Shaping a minibinder against S-adenosylhomocysteine hydrolase

The target is S-adenosylhomocysteine hydrolase from Vibrionaceae, possibly just one domain of it: MKKLRQRIKLRDELYQCGVLNRQLSEILISEFDSMEEAADYLGCSVSSLYRFKQQNKWPVAQARLLLIRHRGYLPSSTPWYGFKIRGDKLLTPSGREFSAIELNIPKNIKSNDSYALLMRSKKRFKRS

The starting binder is a three-helix protein of 75 residues: MDKILKDYEEILSYIEEKVKDEGLSELARETFRLMKRWMVIMAVLADKGYVTEENVEGFLKGMRILVEDFKRLHQ

Here is the predicted structure of the unmutated complex.
């Protein structure tokens, strides 16, 4: 039951991102200089990575960490499937780009400033 | 929304800690910097009224899943 649910979730996440399961091995090879580097990032052994490749069966957590590194995809985030971040740009599933200038994002925004922005948005949500 | 603010703060605090963590590989820290950029963009979208409260909740769910994945795989 648990493994079946994880496979359904992975299939759905990949589909929403336009990525086929067989492409994960290609992404692994393209994103890392070595299997040792990839294994360190993905939190598993090198032998486990070779097994994932050979079997074309990826644990969902490693696949998600691979996807965010490759294209900045945010997993399990309705409605955000297929959205990506590249640099300071937001990219839609259709490939439209929204820059920091178009979104009027301050150049040097700090983390506590972003929290304040979210807190400020509270007034907008209350009106609905 | 109080839950959203709490979740946002907790997730952002973890990300900030990991960006500065000298014990992590540069690859891992780059991923956390990307996650930070997501956090900032979402706050801006919310402030401008481009997203709903439900949209922000869905975003934070995804970010928490990534954080928990990383914790489990590296702990």
């Amino acid at each position: 039951m648990k493994k079946l649910r994880q496979r359904i979730k992975l299939r759905d996440e990949l589909y929403q991102c336009g990525v086929l399961n067989r492409q994960l091995s290609e992404i692994l090879i393209s994103e890392f200089d070595s299997m040792e580097e990839a294994a360190d990032y993905l939190g598993c052994s090198v032998s486990s990575l070779y097994r994932f490749k050979q079997q074309n069966k990826w644990p969902v957590a490693q696949a998600r960490l691979l996807l965010i590194r490759h294209r900045g995809y945010l997993p399990s985030s309705t409605p955000w499937y297929g959205f990506k971040i590249r640099g300071d740009k937001l990219l839609t599933p259709s490939g439209r780009e929204f820059s920091a200038i178009e979104l009027n994002i301050p150049k040097n925004i700090k983390s506590n400033d972003s929290y304040a922005l979210l807190m400020r948005s509270k007034k907008r949500f209350k009106r609905s | 929304m109080d839950k959203i603010l709490k979740d946002y703060e907790e997730i952002l605090s973890y990300i900030e800690e990991k960006v500065k963590d000298e014990g992590l590989s540069e690859l891992a820290r780059e991923t956390f910097r990307l996650m930070k950029r997501w956090m900032v963009i979402m706050a801006v979208l919310a402030d401008k009224g481009y997203v709903t409260e439900e949209n922000v909740e869905g975003f934070l769910k995804g970010m928490r899943i990534l954080v928990e994945d990383f914790k489990r795989l590296h702990q």

The binder's first helix lies along the target's helix from Ser111 to Lys122. Its second runs from target Phe32 and Tyr41 past Leu74, Trp80 and Ile85, and its third meets target Ala61, Arg64 and the loop around Pro75. All structures and binding effects here are computed, and none comes from a laboratory measurement. Each mutant is made from the best design so far and compared with it.

Up, down or flat: what do D47L, E53M and L73T do to predicted binding? Down, by a lot. Binder Asp47 had a salt bridge to target Arg120, Glu53 lay against target Phe125, and Leu73 touched target Ala61 and Gln62. Leucine cannot keep the charge pair, and threonine is shorter than leucine, but the mutant has no reliable placement on the target, so the cause stays open.

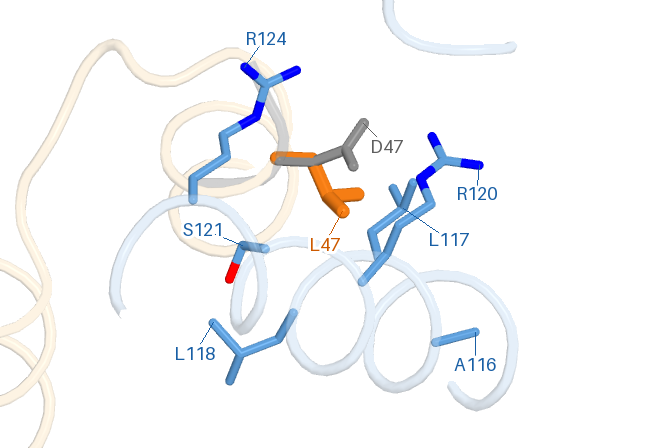
D47L laid onto the earlier design's pose near target Leu117, Arg120 and Arg124, with the old side chain gray, the new one orange and target residues blue. Throughout, dashed lines are the polar contacts of just the one model drawn; the discussion ignores those that don't recur across predictions.

Is the T31A, K36G mutant predicted to bind more tightly than the best design so far? No, less tightly. In the binder's second helix, Thr31 hydrogen-bonded to target Tyr41 and touched target Ile68; alanine keeps only a nonpolar contact with Tyr41. Binder Lys36 only grazed target Ser111, but glycine tends to loosen a helix, so either substitution could be responsible.

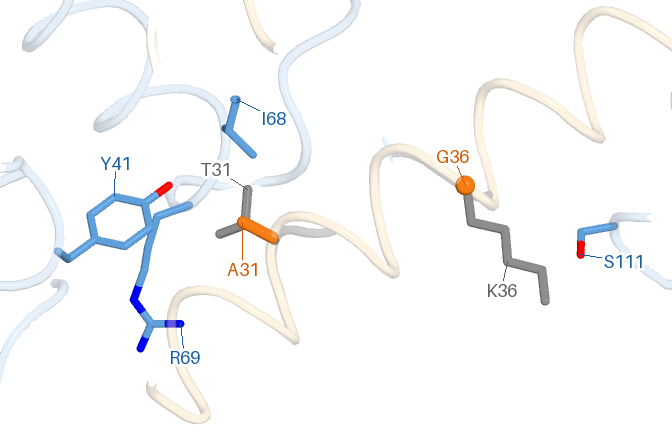
T31A and K36G with target Tyr41, Ile68 and Ser111.

Would I regret ordering E9Q, W38E and E68D together? Probably; predicted binding gets much worse, and the model cannot place the binder with confidence. Binder Trp38 had rested among target Leu74, Phe83, Ile85 and Leu90 while hydrogen-bonding to the backbone of target Gly72. A charge in that greasy pocket is the likeliest problem, though not the only change. Binder Glu9 had touched target Tyr115, and Glu68 had no lasting contact.

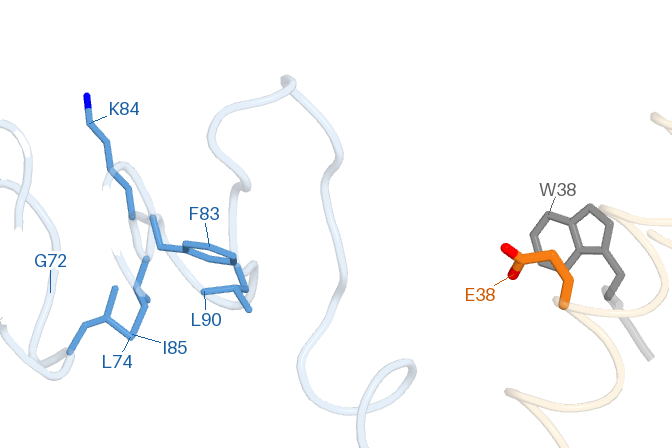
W38E with target Gly72, Leu74, Phe83, Ile85 and Leu90.

Do E16N and W38M send predicted binding up, down or leave it flat? Down. Binder Met38 touches target Ile68, Gly72 and Leu74, but loses tryptophan's hydrogen bond and its reach to target Phe83, Ile85 and Leu90. In the first helix, the shorter Asn16 gives up the hydrogen bond to target Ser111. Both losses may count.

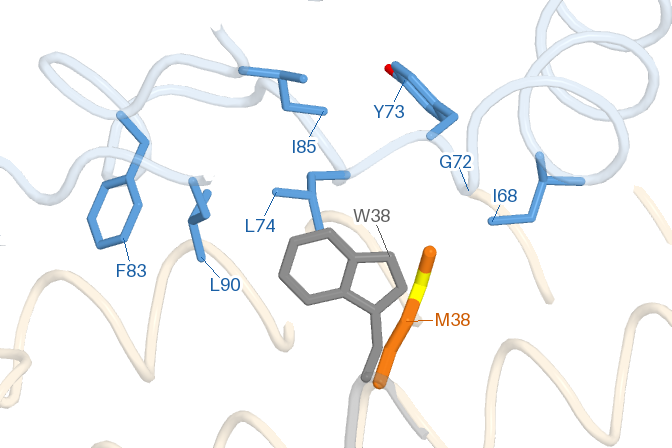
W38M with target Ile68, Gly72, Leu74 and Phe83.

With M42I and L73H, does the model expect a tighter grip? No, a far weaker one, with no dependable bound arrangement. Binder Met42 had packed against target Trp80, and Leu73 against target Ala61 and Gln62. A stiff, branched isoleucine or a polar histidine ring may fit these spots poorly.

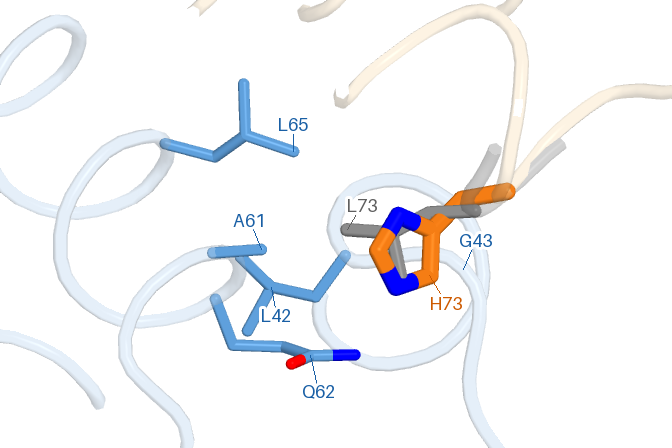
L73H laid onto the earlier design's pose near target Ala61, Gln62 and Leu65.

Is S13N with L27W an order I'd regret? No, it improves predicted binding. At the start of the binder's second helix, Trp27 keeps leucine's contacts with target Phe32, Glu37 and Arg69, adds Asp33 and Tyr41, and makes a backbone hydrogen bond with Arg69. Binder position 13 has no steady contact before or after, so the broad ring probably explains the gain. Both substitutions are carried forward.

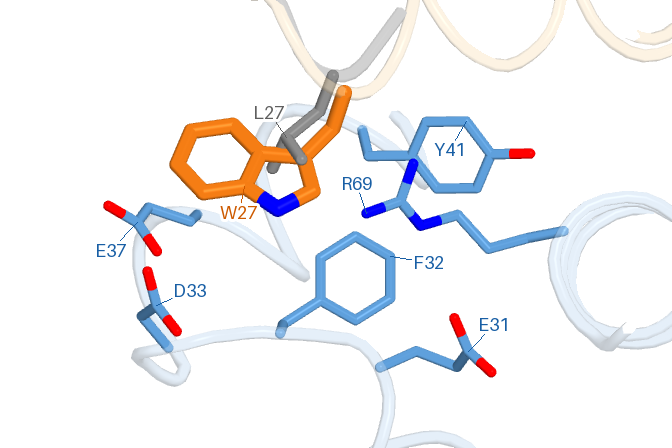
L27W with target Phe32, Asp33, Glu37, Tyr41 and Arg69.

Up, down or flat for the predicted binding of W27I, W38L and N55Q? Sharply down, and the binder's placement becomes uncertain. Both binder tryptophans give way to smaller side chains that cover less surface, and Leu38 has no ring nitrogen to bond with target Gly72. Binder Asn55, which lay against target Pro79 and Trp80, is lengthened too, so the effects cannot be separated.

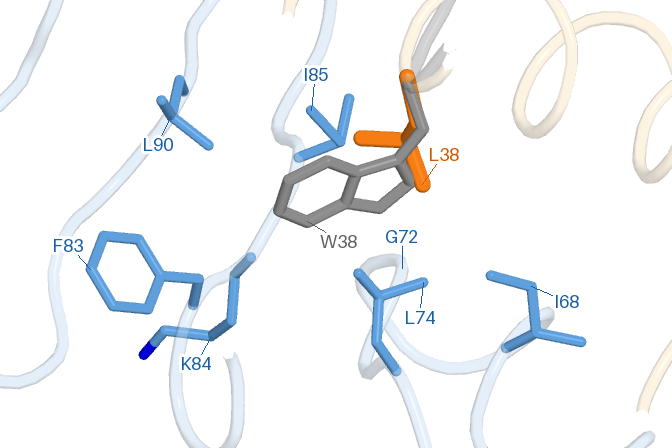
W38L laid onto the earlier design's pose near target Gly72, Leu74, Phe83 and Ile85.

Are Y8L, A46E and F59M expected to tighten binding? Yes, the mutant is predicted to bind more tightly. Binder Ala46 scarcely reached the target, whereas Glu46 lies against target Arg124 and Phe125, where a negative charge may suit the nearby arginine. Binder Met59 keeps target Leu74 but loses Trp80, and Leu8 keeps target Leu118 but loses Ser114 and Tyr115. With these losses, the contacts only partly explain the gain. All three substitutions are kept.

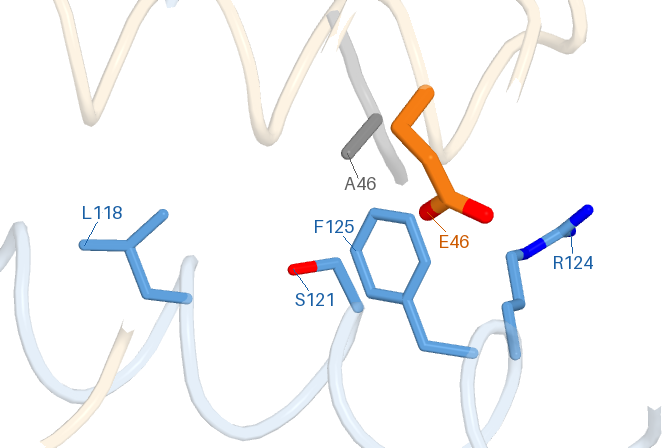
A46E with target Leu118, Ser121, Arg124 and Phe125.

Would ordering D47Q with L73I be cause for regret? Not really; predicted binding is about unchanged. Binder Gln47 loses aspartate's salt bridges to target Arg120 and Arg124, while Ile73 keeps target Ala61 and trades Gln62 for Gly43. Unless the two effects cancel, those salt bridges matter less than they appear to. Neither substitution is kept.

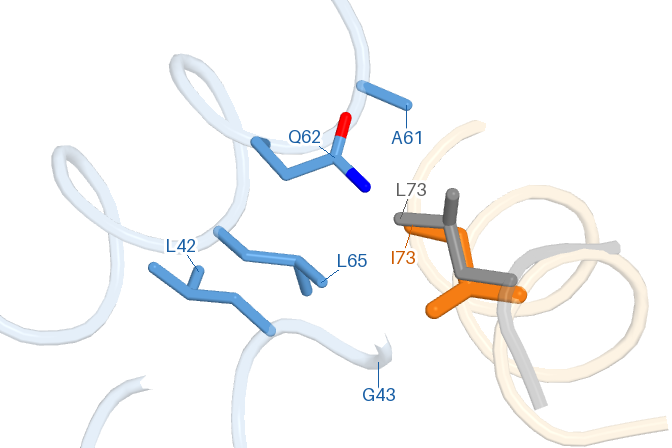
L73I with target Gly43, Ala61 and Gln62.

Which way does predicted binding go with M1I, S25W and V56I: up, down or flat? Far down, with no trustworthy model of the complex. Binder Met1 and Val56 had both touched target Phe125, and Ser25, in a loop, only brushed target Asp40. Extra bulk in that loop could be disruptive, but the contacts do not settle it.

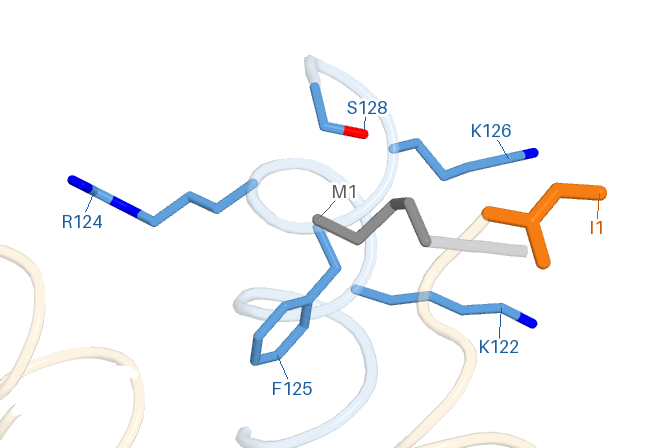
M1I laid onto the earlier design's pose near target Phe125 and Lys126.

Should W38F with K61E bind more tightly, according to the model? No, much less tightly, and again no placement is convincing. Phenylalanine keeps an aromatic ring at binder position 38, but it is smaller and cannot hydrogen-bond to target Gly72. Binder Lys61 hardly touched target Ser76, which points toward the lost tryptophan, although the charge reversal may also matter.

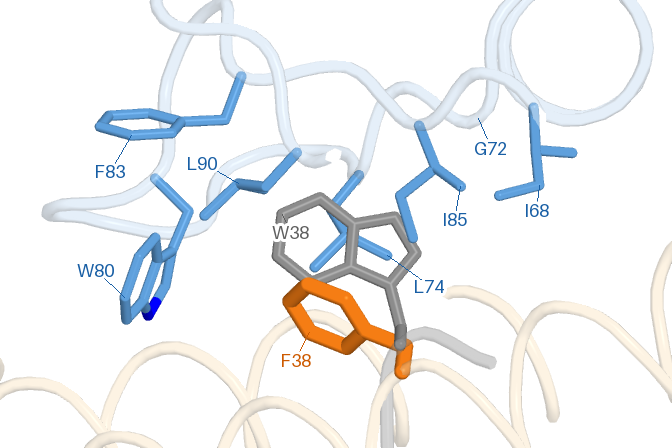
W38F laid onto the earlier design's pose near target Gly72, Leu74, Trp80 and Phe83.

Would I regret ordering L8Y with E9Q? No, predicted binding improves. Restoring binder Tyr8 brings back the hydrogen bond to target Ser114 and packing against Tyr115. Binder Gln9 also touches target Tyr115, where Glu9 no longer held a contact, and binder Lys36 gains a hydrogen bond to target Ser111. This suggests that the earlier gain with Y8L came from its companion substitutions. Both changes are carried forward.

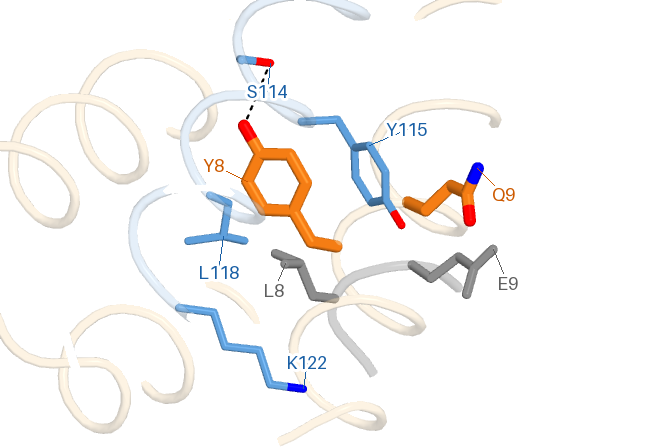
L8Y and E9Q with target Ser114, Tyr115 and Leu118.

Up, down or flat: how do E16N and D47E affect predicted binding? Down. Binder Glu47 keeps the negative charge yet loses the salt bridge to target Arg124. Binder Asn16 still hydrogen-bonds to target Ser111 but no longer packs against it, and binder Lys36 loses its bond there. Since glutamine was tolerated at 47, the weakened hold on Ser111 may be the larger cost.

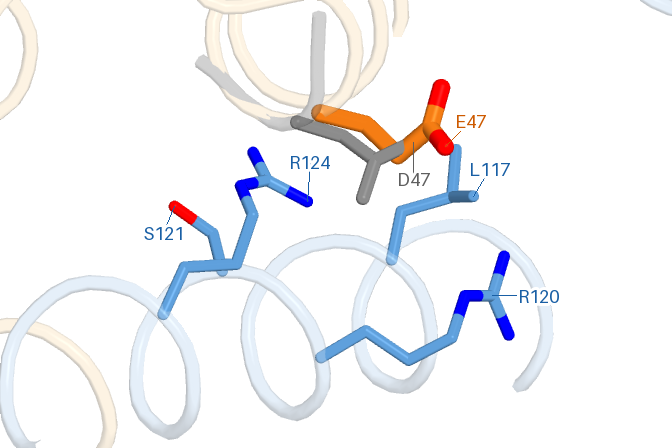
D47E with target Leu117, Arg120 and Arg124.

Is the E16N, A28M, G62F mutant modelled to bind more tightly? No, far less tightly. Binder Asn16 again loses its packing on target Ser111, while Met28 gains contact with target Tyr41 and Phe62 with target Pro75. However, binder Trp38 loses touch with target Trp80, and binder Asn55 loses its backbone hydrogen bond to it. A large ring in place of glycine may push the third helix off this target loop.

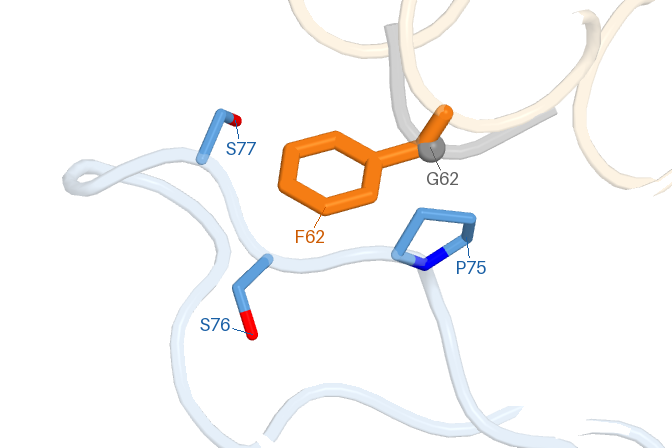
G62F with target Pro75, Ser76 and Ser77.

Is W27A with W38M something I'd regret ordering? Probably; predicted binding falls a long way. Binder Ala27 still touches target Phe32 and Tyr41 but loses Glu31, Asp33 and Glu37. Binder Met38 loses target Trp80, Phe83 and Leu90, along with the hydrogen bond to Gly72. Two broad contact patches shrink at once, which plausibly explains the size of the drop.

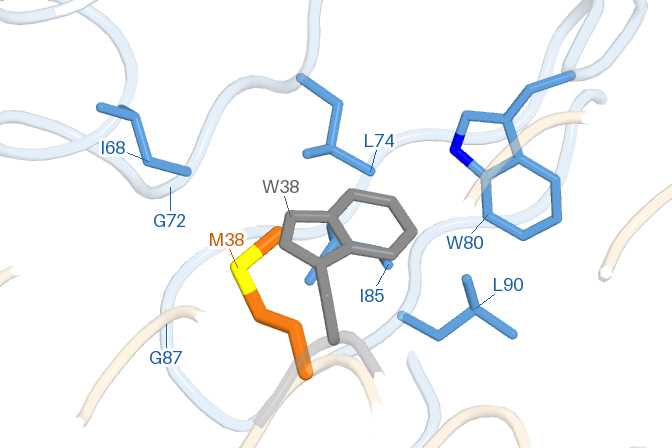
W38M with target Ile68, Gly72, Leu74, Trp80 and Leu90.

With A43L and I65E, is predicted binding up, down or flat? Down, heavily. Binder Glu65 trades packing on target Arg64 and Pro75 for salt bridges to target Lys9 and Arg64. Binder Leu43 adds target Leu117 and Leu118, but binder Tyr8 loses its bond to target Ser114, and both Tyr8 and Gln9 lose target Tyr115. The larger leucine may crowd the first helix away, and the new charge pairs do not rescue the mutant.

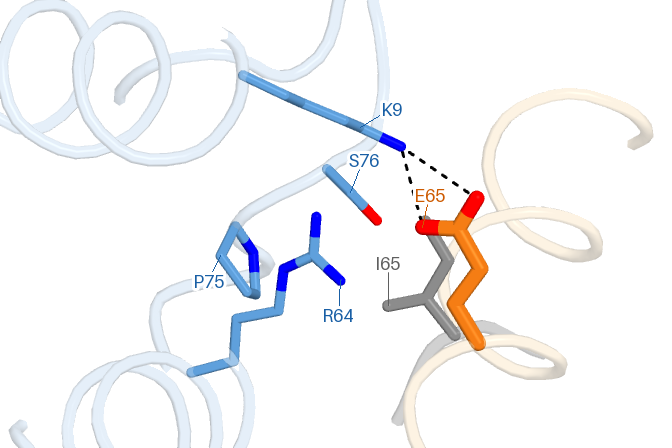
I65E with target Lys9, Arg64 and Pro75.

The best design overall is the one produced by L8Y and E9Q. It differs from the start by E9Q, S13N, L27W, A46E and F59M, and is predicted to bind far better, with a confidently modelled interface: MDKILKDYQEILNYIEEKVKDEGLSEWARETFRLMKRWMVIMAVLEDKGYVTEENVEGMLKGMRILVEDFKRLHQ

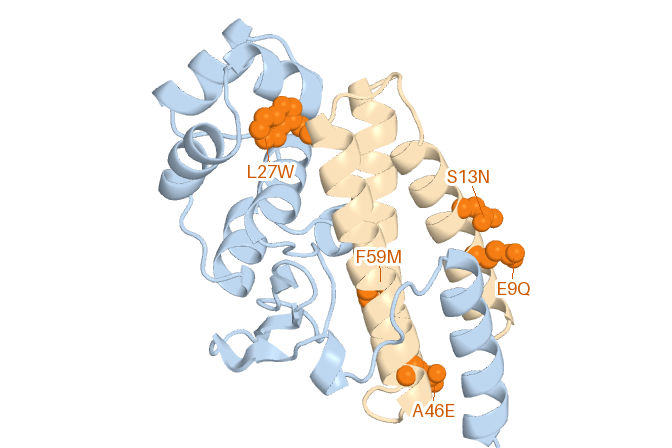
The whole final complex, with the target pale blue, the binder pale orange and side chains that differ from the start as orange spheres.

What does this target want? Every mutant changes several residues, so each preference is an inference, but the predictions favor two tryptophans on the binder's second helix. Trp38 fills the pocket of target Leu74, Trp80, Phe83, Ile85 and Leu90 and bonds to Gly72; every mutant replacing it fares worse. Trp27 covers the patch around target Phe32, Glu37 and Tyr41.

The predictions also favor polar groups that both pack and hydrogen-bond: binder Tyr8 at target Ser114, Glu16 at target Ser111, Thr31 at target Tyr41, and Glu46 at target Leu118 and Ser121. Binder Gln9 suits target Tyr115, and Met59 is acceptable beside target Leu74. Binder positions 65 and 73 seem to prefer aliphatic side chains, while 47 accepts aspartate or glutamine.

They argue against charge in the Trp38 pocket, shrinking either tryptophan, shortening binder Glu16, and adding bulk at binder Ala43 or Gly62. New contacts, even salt bridges, are no guarantee of better predicted binding when established ones are lost.